User: The target is a bacterial PLD phosphodiesterase domain-containing protein.

Target sequence: MQLISSNKKLARTLSRLIESHAEAKFAVAWASSGNSVFDLIQEHTSRITRAIIGTHFYQTHPDVIDAFQGKENARFVLQPSGVFHPKLYLFTSEDRWEALIGSANLTSGALSTNSEAMLLIGGAGDDSTSVRNEVVSLIDRY

Starting minibinder: QSSEKVKIKFTPQNFVDDKGNPLPRVFFFKVIRNGVLFWSIDDIPEEIKSSSSKLLVKAKSEDGKEIEILADVDPDDKDNIWNAEIL

The predicted pose of the binder on its target:
């Protein structure tokens, strides 16, 4: 369990998670292009098994929408009331899993200028902790 | 003063509500004007069914500028491209 509150450390952590795990799922309120983390996501799209991305307030850049448009593993959320606002990242390998939960969307602002706080958690690949199961269930239900 | 003619292309989409229900009447498109990217998410009314219909669409840039686009509805276009003009 590790608190991450530096933009540089958040960007490096997300990059490590994308590059070191076989499978990624995430649910975020907004996402943007033009940053190294999004570039890695595009390079490793075959690992992304579920991407749930909000579209309120023009905060999700159209490059992100184009990158995932029409793909069965991606959904763009437009709520009739309220705002789709989660920030959940789950990375899974055969031997371990890791998750990031907290304030940061998948945006250039979160990786450079915003004040963010994220909790990195994880465990063994065969564990059945309620936190892991609840994160999986929530992302899959979106 | 003079309206600018453009084409707007709709891409395939997978928009949903907060319960995962499909929203098949929501489109995503973008247009470039004077080097600035504008985009929109818009709903196309069910009753618009002919090429004589016009649809007024608003699009925004990243810094919040807005433009209006008057599109000629062409629901039969195989490539999802409509002729339009920037007002």
């Amino acid at each position: 369990m590790q608190l991450i509150s530096s933009n540089k450390k958040l960007a490096r952590t997300l990059s490590r998670l994308i590059e070191s795990h076989a499978e990624a799922k995430f649910a975020v309120a907004w996402a943007s292009s033009g940053n190294s983390v999004f570039d890695l996501i595009q390079e490793h799209t075959s690992r992304i098994t579920r991407a749930i991305i909000g579209t309120h307030f023009y905060q999700t850049h159209p490059d992100v929408i184009d990158a995932f448009q029409g793909k069965e593993n991606a959904r763009f959320v437009l709520q009739p009331s309220g705002v789709f606002h989660p920030k959940l990242y789950l990375f899974t390998s055969e031997d371990r899993w890791e998750a990031l939960i907290g304030s940061a969307n998948l945006t250039s602002g979160a990786l450079s200028t915003n004040s963010e706080a994220m909790l990195l958690i994880g465990g063994a690949g065969d564990d059945s902790t309620s936190v892991r199961n609840e994160v999986v269930s929530l992302i899959d239900r979106y | 003063q003079s309206s600018e003619k453009v084409k707007i292309k709709f891409t395939p989409q997978n928009f949903v509500d907060d319960k995962g229900n499909p929203l098949p009447r929501v489109f995503f498109f973008k247009v470039i004007r004077n080097g600035v990217l504008f985009w929109s998410i818009d709903d196309i009314p069910e009753e618009i069914k002919s090429s004589s219909s016009k649809l007024l669409v608003k699009a925004k840039s990243e810094d919040g500028k807005e433009i209006e686009i008057l599109a000629d509805v062409d629901p039969d276009d195989k490539d999802n491209i409509w002729n339009a003009e920037i007002l």

All structures and binding effects here are computed by a model, not measured.

The first candidate is Asp17Pro+Leu23Phe, both in a binder loop. Asp17 grazes target Val77, Leu78 and Pro80, and Leu23 rests on Leu78. Predicted gain, loss, or wash?

Expert: A predicted loss, so the starting design remains the current lead. The model cannot place this candidate reliably, so its contacts are unknown. Proline may strain the loop, or phenylalanine may crowd it.

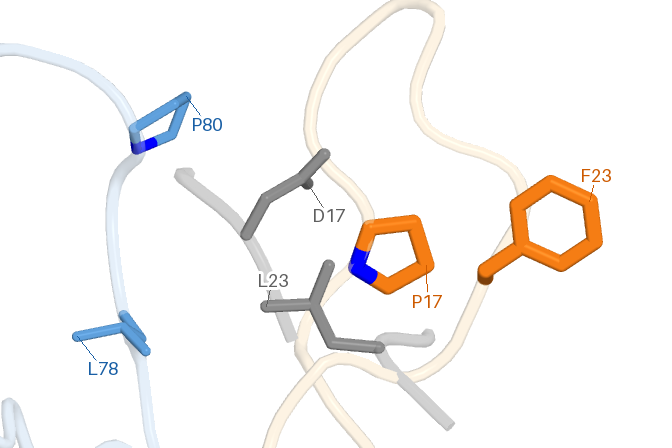
Asp17Pro+Leu23Phe is overlaid on the earlier pose near Leu78 and Pro80, with old side chains gray, new ones orange and target residues blue. Only one of the repeated predictions is pictured each time, with dashes for its possible hydrogen bonds; the text counts only contacts that most of the models share.

User: Ser40, in the binder's third strand, brushes target Tyr58. How should Ser40Gly rank against the current lead?

Expert: Above it in predicted binding, so it is carried forward. Gly40 still only brushes Tyr58, but binder Gln13 gains hydrogen bonds to target Gln69 and the Ile65 backbone, and packs against Phe76. Binder Phe15 leaves target Thr55. Glycine may let the binder settle differently.

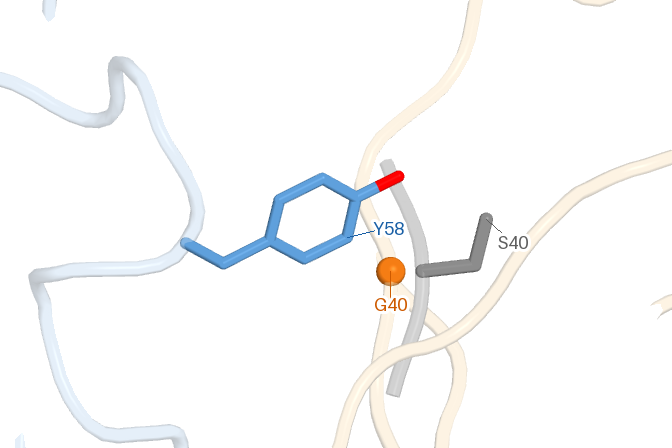
Ser40Gly is shown beside target Tyr58.

User: Next along that strand, Ile41 sits against target Thr55. Does Ile41His make a better binder?

Expert: No, a worse one is predicted. Histidine packs against target Thr55 and Tyr58 and hydrogen-bonds to the Thr55 backbone, and binder Phe15 and Trp39 also gain contacts. Burying a polar ring may cost more than these repay.

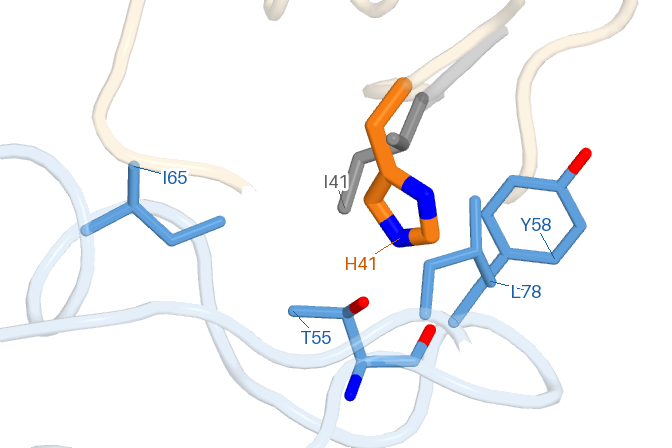
Ile41His is shown with target Thr55, Tyr58, Ile65 and Leu78.

User: Asp18Leu+Ile41Leu changes that same Thr55 contact and a loop residue lying against target Gln79. True or false: predicted binding weakens.

Expert: True, and by a lot. Leu18 reaches target Gln79, Phe84 and Tyr142, but Leu41 only skims Thr55 and Tyr58, and binder Pro12 and Gln13 lose contacts. Position 41 may need isoleucine's particular branching, though either substitution could be responsible.

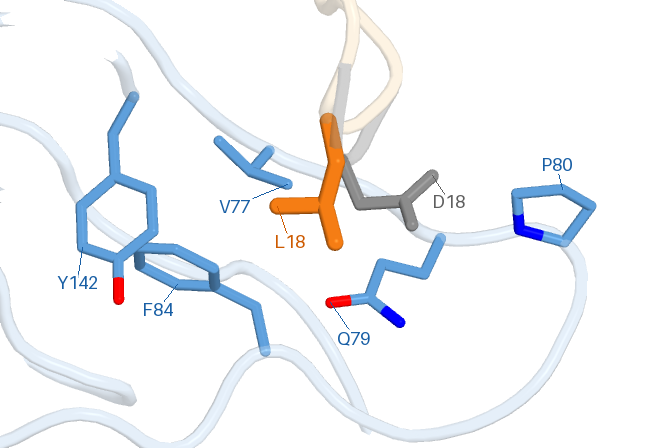
Asp18Leu is shown with target Val77, Gln79, Pro80, Phe84 and Tyr142.

User: Binder loop residues Ile48 and Pro75 have no lasting contact with the target. Does Ile48Glu+Pro75Leu lose or gain affinity?

Expert: It gains predicted affinity and becomes the current lead. Neither new residue engages the target, and binder Leu23 comes off target Leu78, so the contacts do not explain the gain.

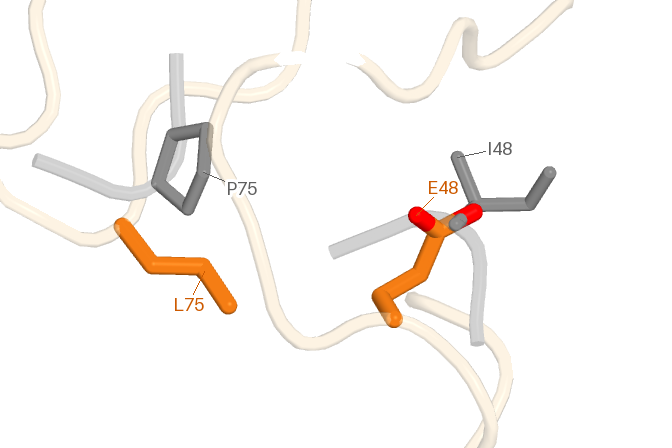
Ile48Glu+Pro75Leu is shown with no target residue near enough to draw.

User: Binder Val16 packs against target Arg75 and Val77, pairing its backbone with those of Phe76 and Leu78. Binder Glu62 grazes target His61. Quick check on Val16Phe+Glu62Asp: gain, loss, or wash?

Expert: A computed loss. Phe16 keeps the backbone bonds and Arg75 but loses Val77, and neighboring loop contacts shift, while Asp62 still grazes His61. The ring may fit less well than compact valine, although its effect is not isolated.

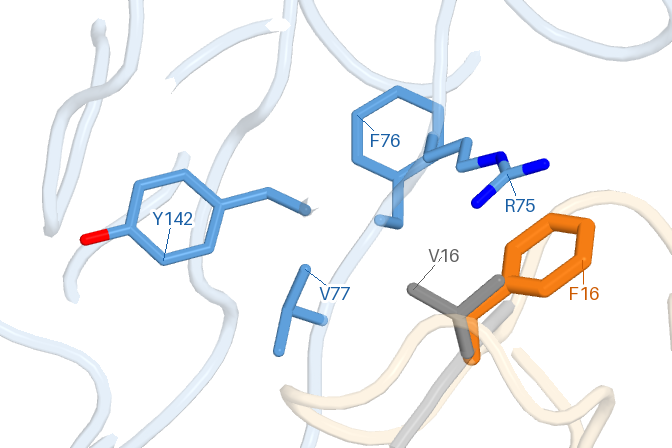
Val16Phe is shown with target Arg75, Phe76, Val77 and Tyr142.

User: Leu37, in the binder's third strand, lightly touches target His61 and Pro62. Where does Leu37His rank?

Expert: Below the current lead in modelled binding. His37 has no stable hold on the target, and binder Pro12 loses its backbone bond to target Gln69, though binder Gln13 gains packing there. Even a light nonpolar contact may be useful at this edge.

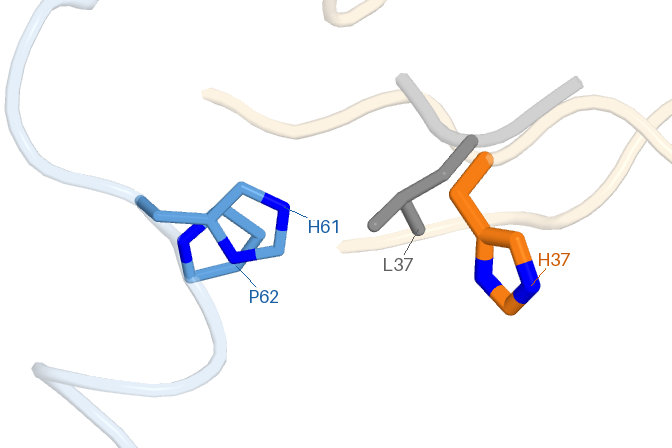
Leu37His is shown near target His61 and Pro62.

User: Ala59, in the binder's fourth strand, just reaches target Tyr58. Does Ala59Glu improve the binder?

Expert: No, it is predicted to bind far worse. Glu59 hardly engages Tyr58 either, while binder Pro12 loses its bond to target Gln69 and binder Gln13 leaves target Phe76. A long, charged side chain may fit poorly here, but the contacts do not account for so large a drop.

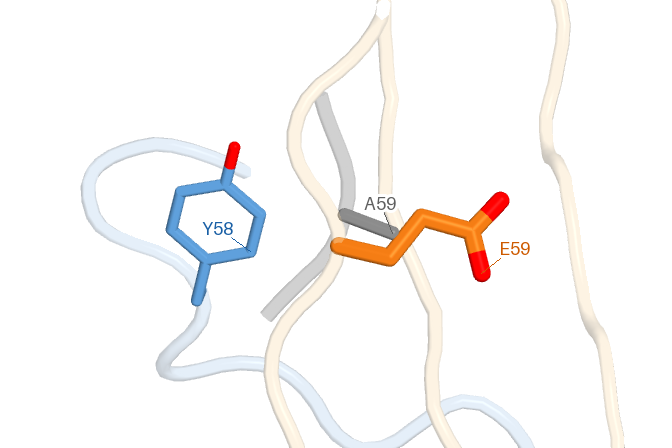
Ala59Glu is shown beside target Tyr58.

User: Binder Gly20 skims target Arg141 and Tyr142, and the backbone of binder Lys58 hydrogen-bonds to target Tyr58. True or false: Gly20Ser+Lys58Leu makes a weaker binder.

Expert: True, it is expected to be weaker. Ser20 adds hydrogen bonds to the Arg141 and Tyr142 backbones, and Leu58 keeps the bond to Tyr58, so the contacts offer no explanation. Losing glycine's flexibility or lysine's charge might be the cost.

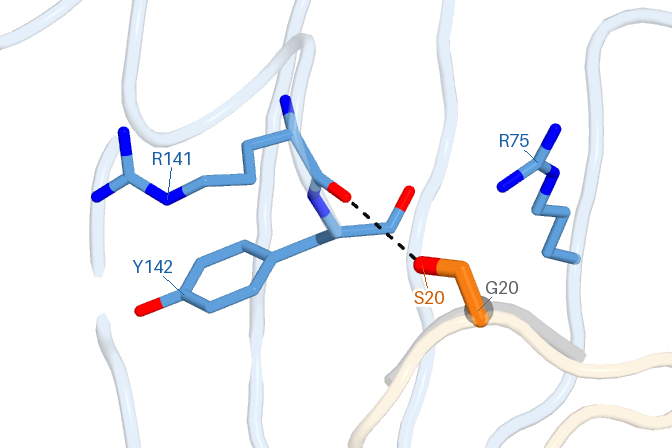
Gly20Ser is shown with target Arg75, Arg141 and Tyr142.

User: Binder Lys60 lies against target Tyr58, and binder Glu62 grazes target His61. Does Lys60Leu+Glu62Tyr lose or gain affinity?

Expert: It loses a great deal of predicted affinity. Yet Leu60 still meets Tyr58, Tyr62 packs against His61, and binder Leu23 returns to target Leu78. These positions may prefer charged, water-compatible side chains, but their effects cannot be separated.

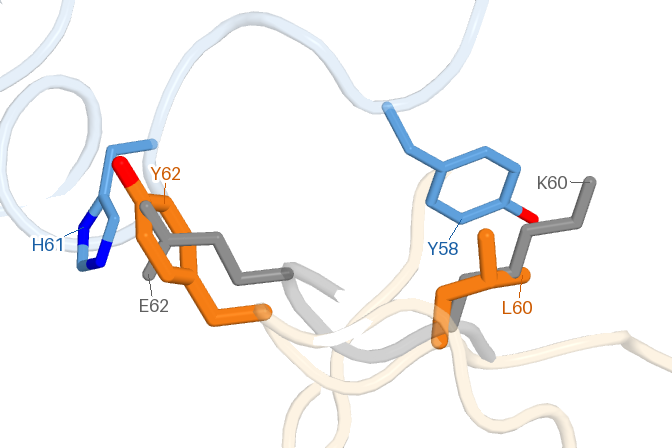
Lys60Leu+Glu62Tyr is shown with target Tyr58 and His61.

User: In the binder's loop, Gln13 packs against target Ile65 and Phe76 and bonds to the Ile65 backbone. Gln13Gly: gain, loss, or wash?

Expert: A predicted wash, so the current lead keeps Gln13. Glycine gives up those contacts, but binder Thr11 picks up target Gln69, and binder Asn14 adds a bond to the target's Phe68 backbone and packing with Ala74. The neighbors appear to compensate.

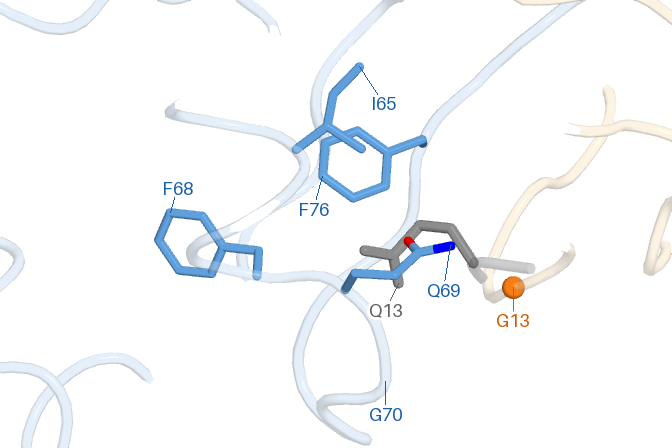
Gln13Gly is shown with target Ile65, Phe68, Gln69, Gly70 and Phe76.

User: Trp39, in the binder's third strand, rests on target Tyr58 and Pro62. How should Trp39Phe rank?

Expert: Far below the current lead in predicted binding. Phe39 retains both partners, but binder Pro12 loses its bond to target Gln69, and binder Asn14 comes off target Arg75. The smaller ring probably fills the site less fully, and it lacks tryptophan's hydrogen-bond donor.

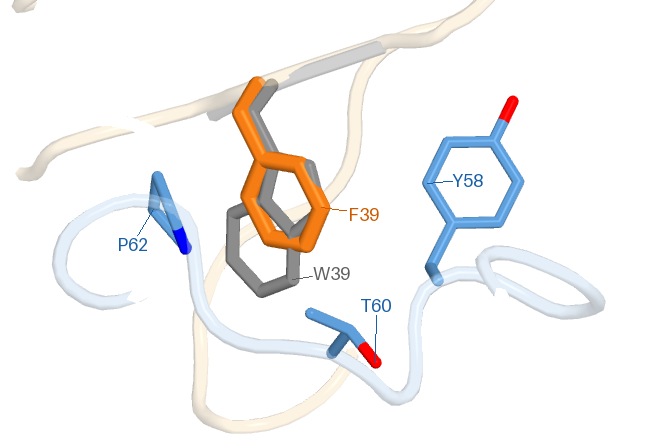
Trp39Phe is shown with target Tyr58, Thr60 and Pro62.

User: Val26, in the binder's second strand, contacts target Leu78, while Asp42, in the third, has no steady target partner. Does Val26Ala+Asp42Leu make a better binder?

Expert: Yes, in the prediction, and it becomes the current lead. Ala26 only brushes Leu78 and Leu42 stays out of the interface, but binder Leu23 and Asp43 now pack against Leu78, and binder Lys30 against target Pro62. The smaller alanine may let its neighbors close in, though Leu42 could also contribute.

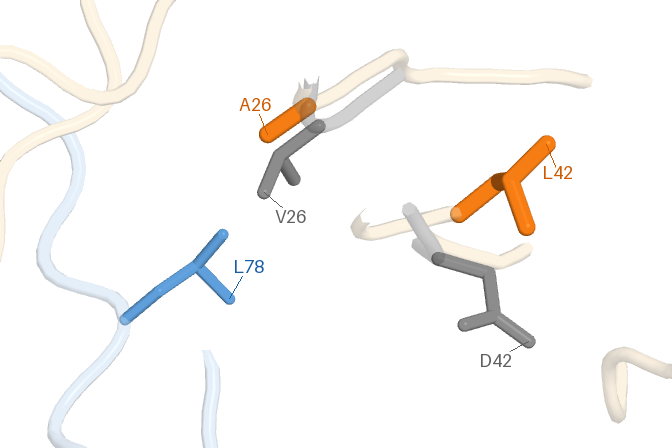
Val26Ala+Asp42Leu is shown near target Leu78.

User: Binder Ile41 now sits against both Thr55 and Leu78 of the target. True or false: Ile41Gln weakens binding.

Expert: True, modelled binding weakens. Gln41 only skims target Thr55, Tyr58 and Leu78, although binder Trp39 gains a bond to the Tyr58 backbone. Taken with the histidine and leucine candidates, this suggests that both isoleucine's shape and its nonpolar character matter.

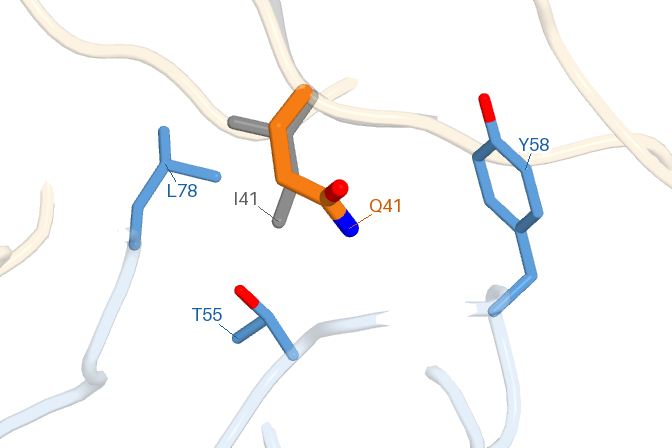
Ile41Gln is shown with target Thr55, Tyr58 and Leu78.

User: Lys30, in the binder's second strand, touches target Pro62 and forms a salt bridge with Asp66. Binder Ala59 grazes target Tyr58. Does Lys30Tyr+Ala59Trp lose or gain affinity?

Expert: Predicted affinity falls sharply. Tyr30 holds neither partner and Trp59 still only grazes Tyr58, while binder Phe28 moves against Asp66. The missing charge pair is a plausible cause, but so is bulk at position 59, where glutamate also fares badly.

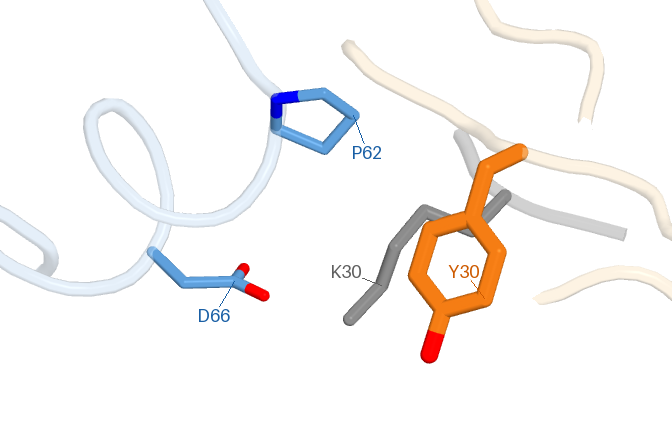
Lys30Tyr is shown with target Pro62 and Asp66.

User: Binder loop residue Phe15 nestles against target Phe76 and Leu78. Phe15Met: gain, loss, or wash?

Expert: A predicted loss. Met15 keeps Leu78 but loses Phe76. Binder Phe28 shifts from target Pro62 to Thr55 and Phe76, and binder Pro12 and Gln13 lose their bonds to target Gln69. A flexible chain seems a poor replacement for a flat ring on this hydrophobic patch.

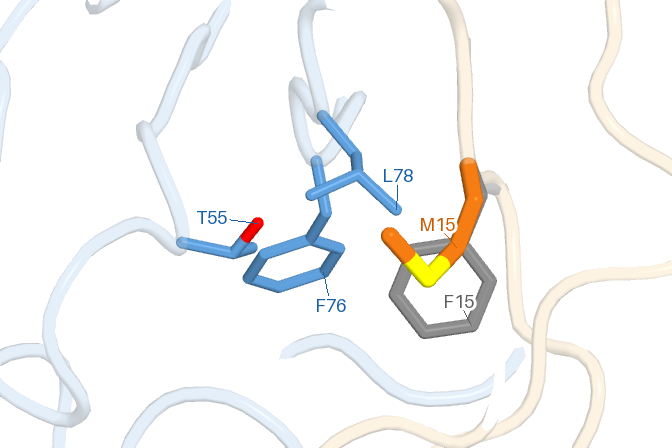
Phe15Met is shown with target Thr55, Phe76 and Leu78.

User: Which design comes out best overall?

Expert: The one carrying Val26Ala+Ser40Gly+Asp42Leu+Ile48Glu+Pro75Leu, which is predicted to bind far better than the start, with a confidently modelled interface.

Final sequence: QSSEKVKIKFTPQNFVDDKGNPLPRAFFFKVIRNGVLFWGILDIPEEEKSSSSKLLVKAKSEDGKEIEILADVDLDDKDNIWNAEIL

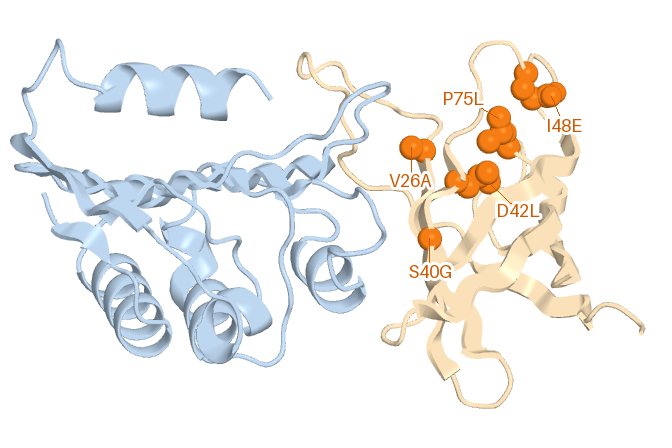
The final complex is shown with the target pale blue, the binder pale orange and side chains that differ from the start as orange spheres.

User: What does this target want from a binder?

Expert: The predictions favor a binder loop whose Asn14 and Val16 pair backbones with target Phe76 and Leu78, with an aromatic Phe15 between them and probably a compact side chain at 16. Gln13 makes contacts but appears dispensable.

On the binder's strands, they favor a large tryptophan at 39 against target Tyr58 and Pro62, isoleucine at 41 against target Thr55 and Leu78, and nonpolar leucine at 37. Lysines at 30, facing target Asp66, and 60, against target Tyr58, look worth keeping, though that evidence comes from paired substitutions.

The predicted gains come from the margins of the interface or beyond it: glycine at 40, Ala26 with Leu42, and Glu48 with Leu75. The predictions argue against polar residues at 41, a smaller ring at 39, losing the ring at 15, and charge or probably bulk at 59, even when such changes add contacts elsewhere.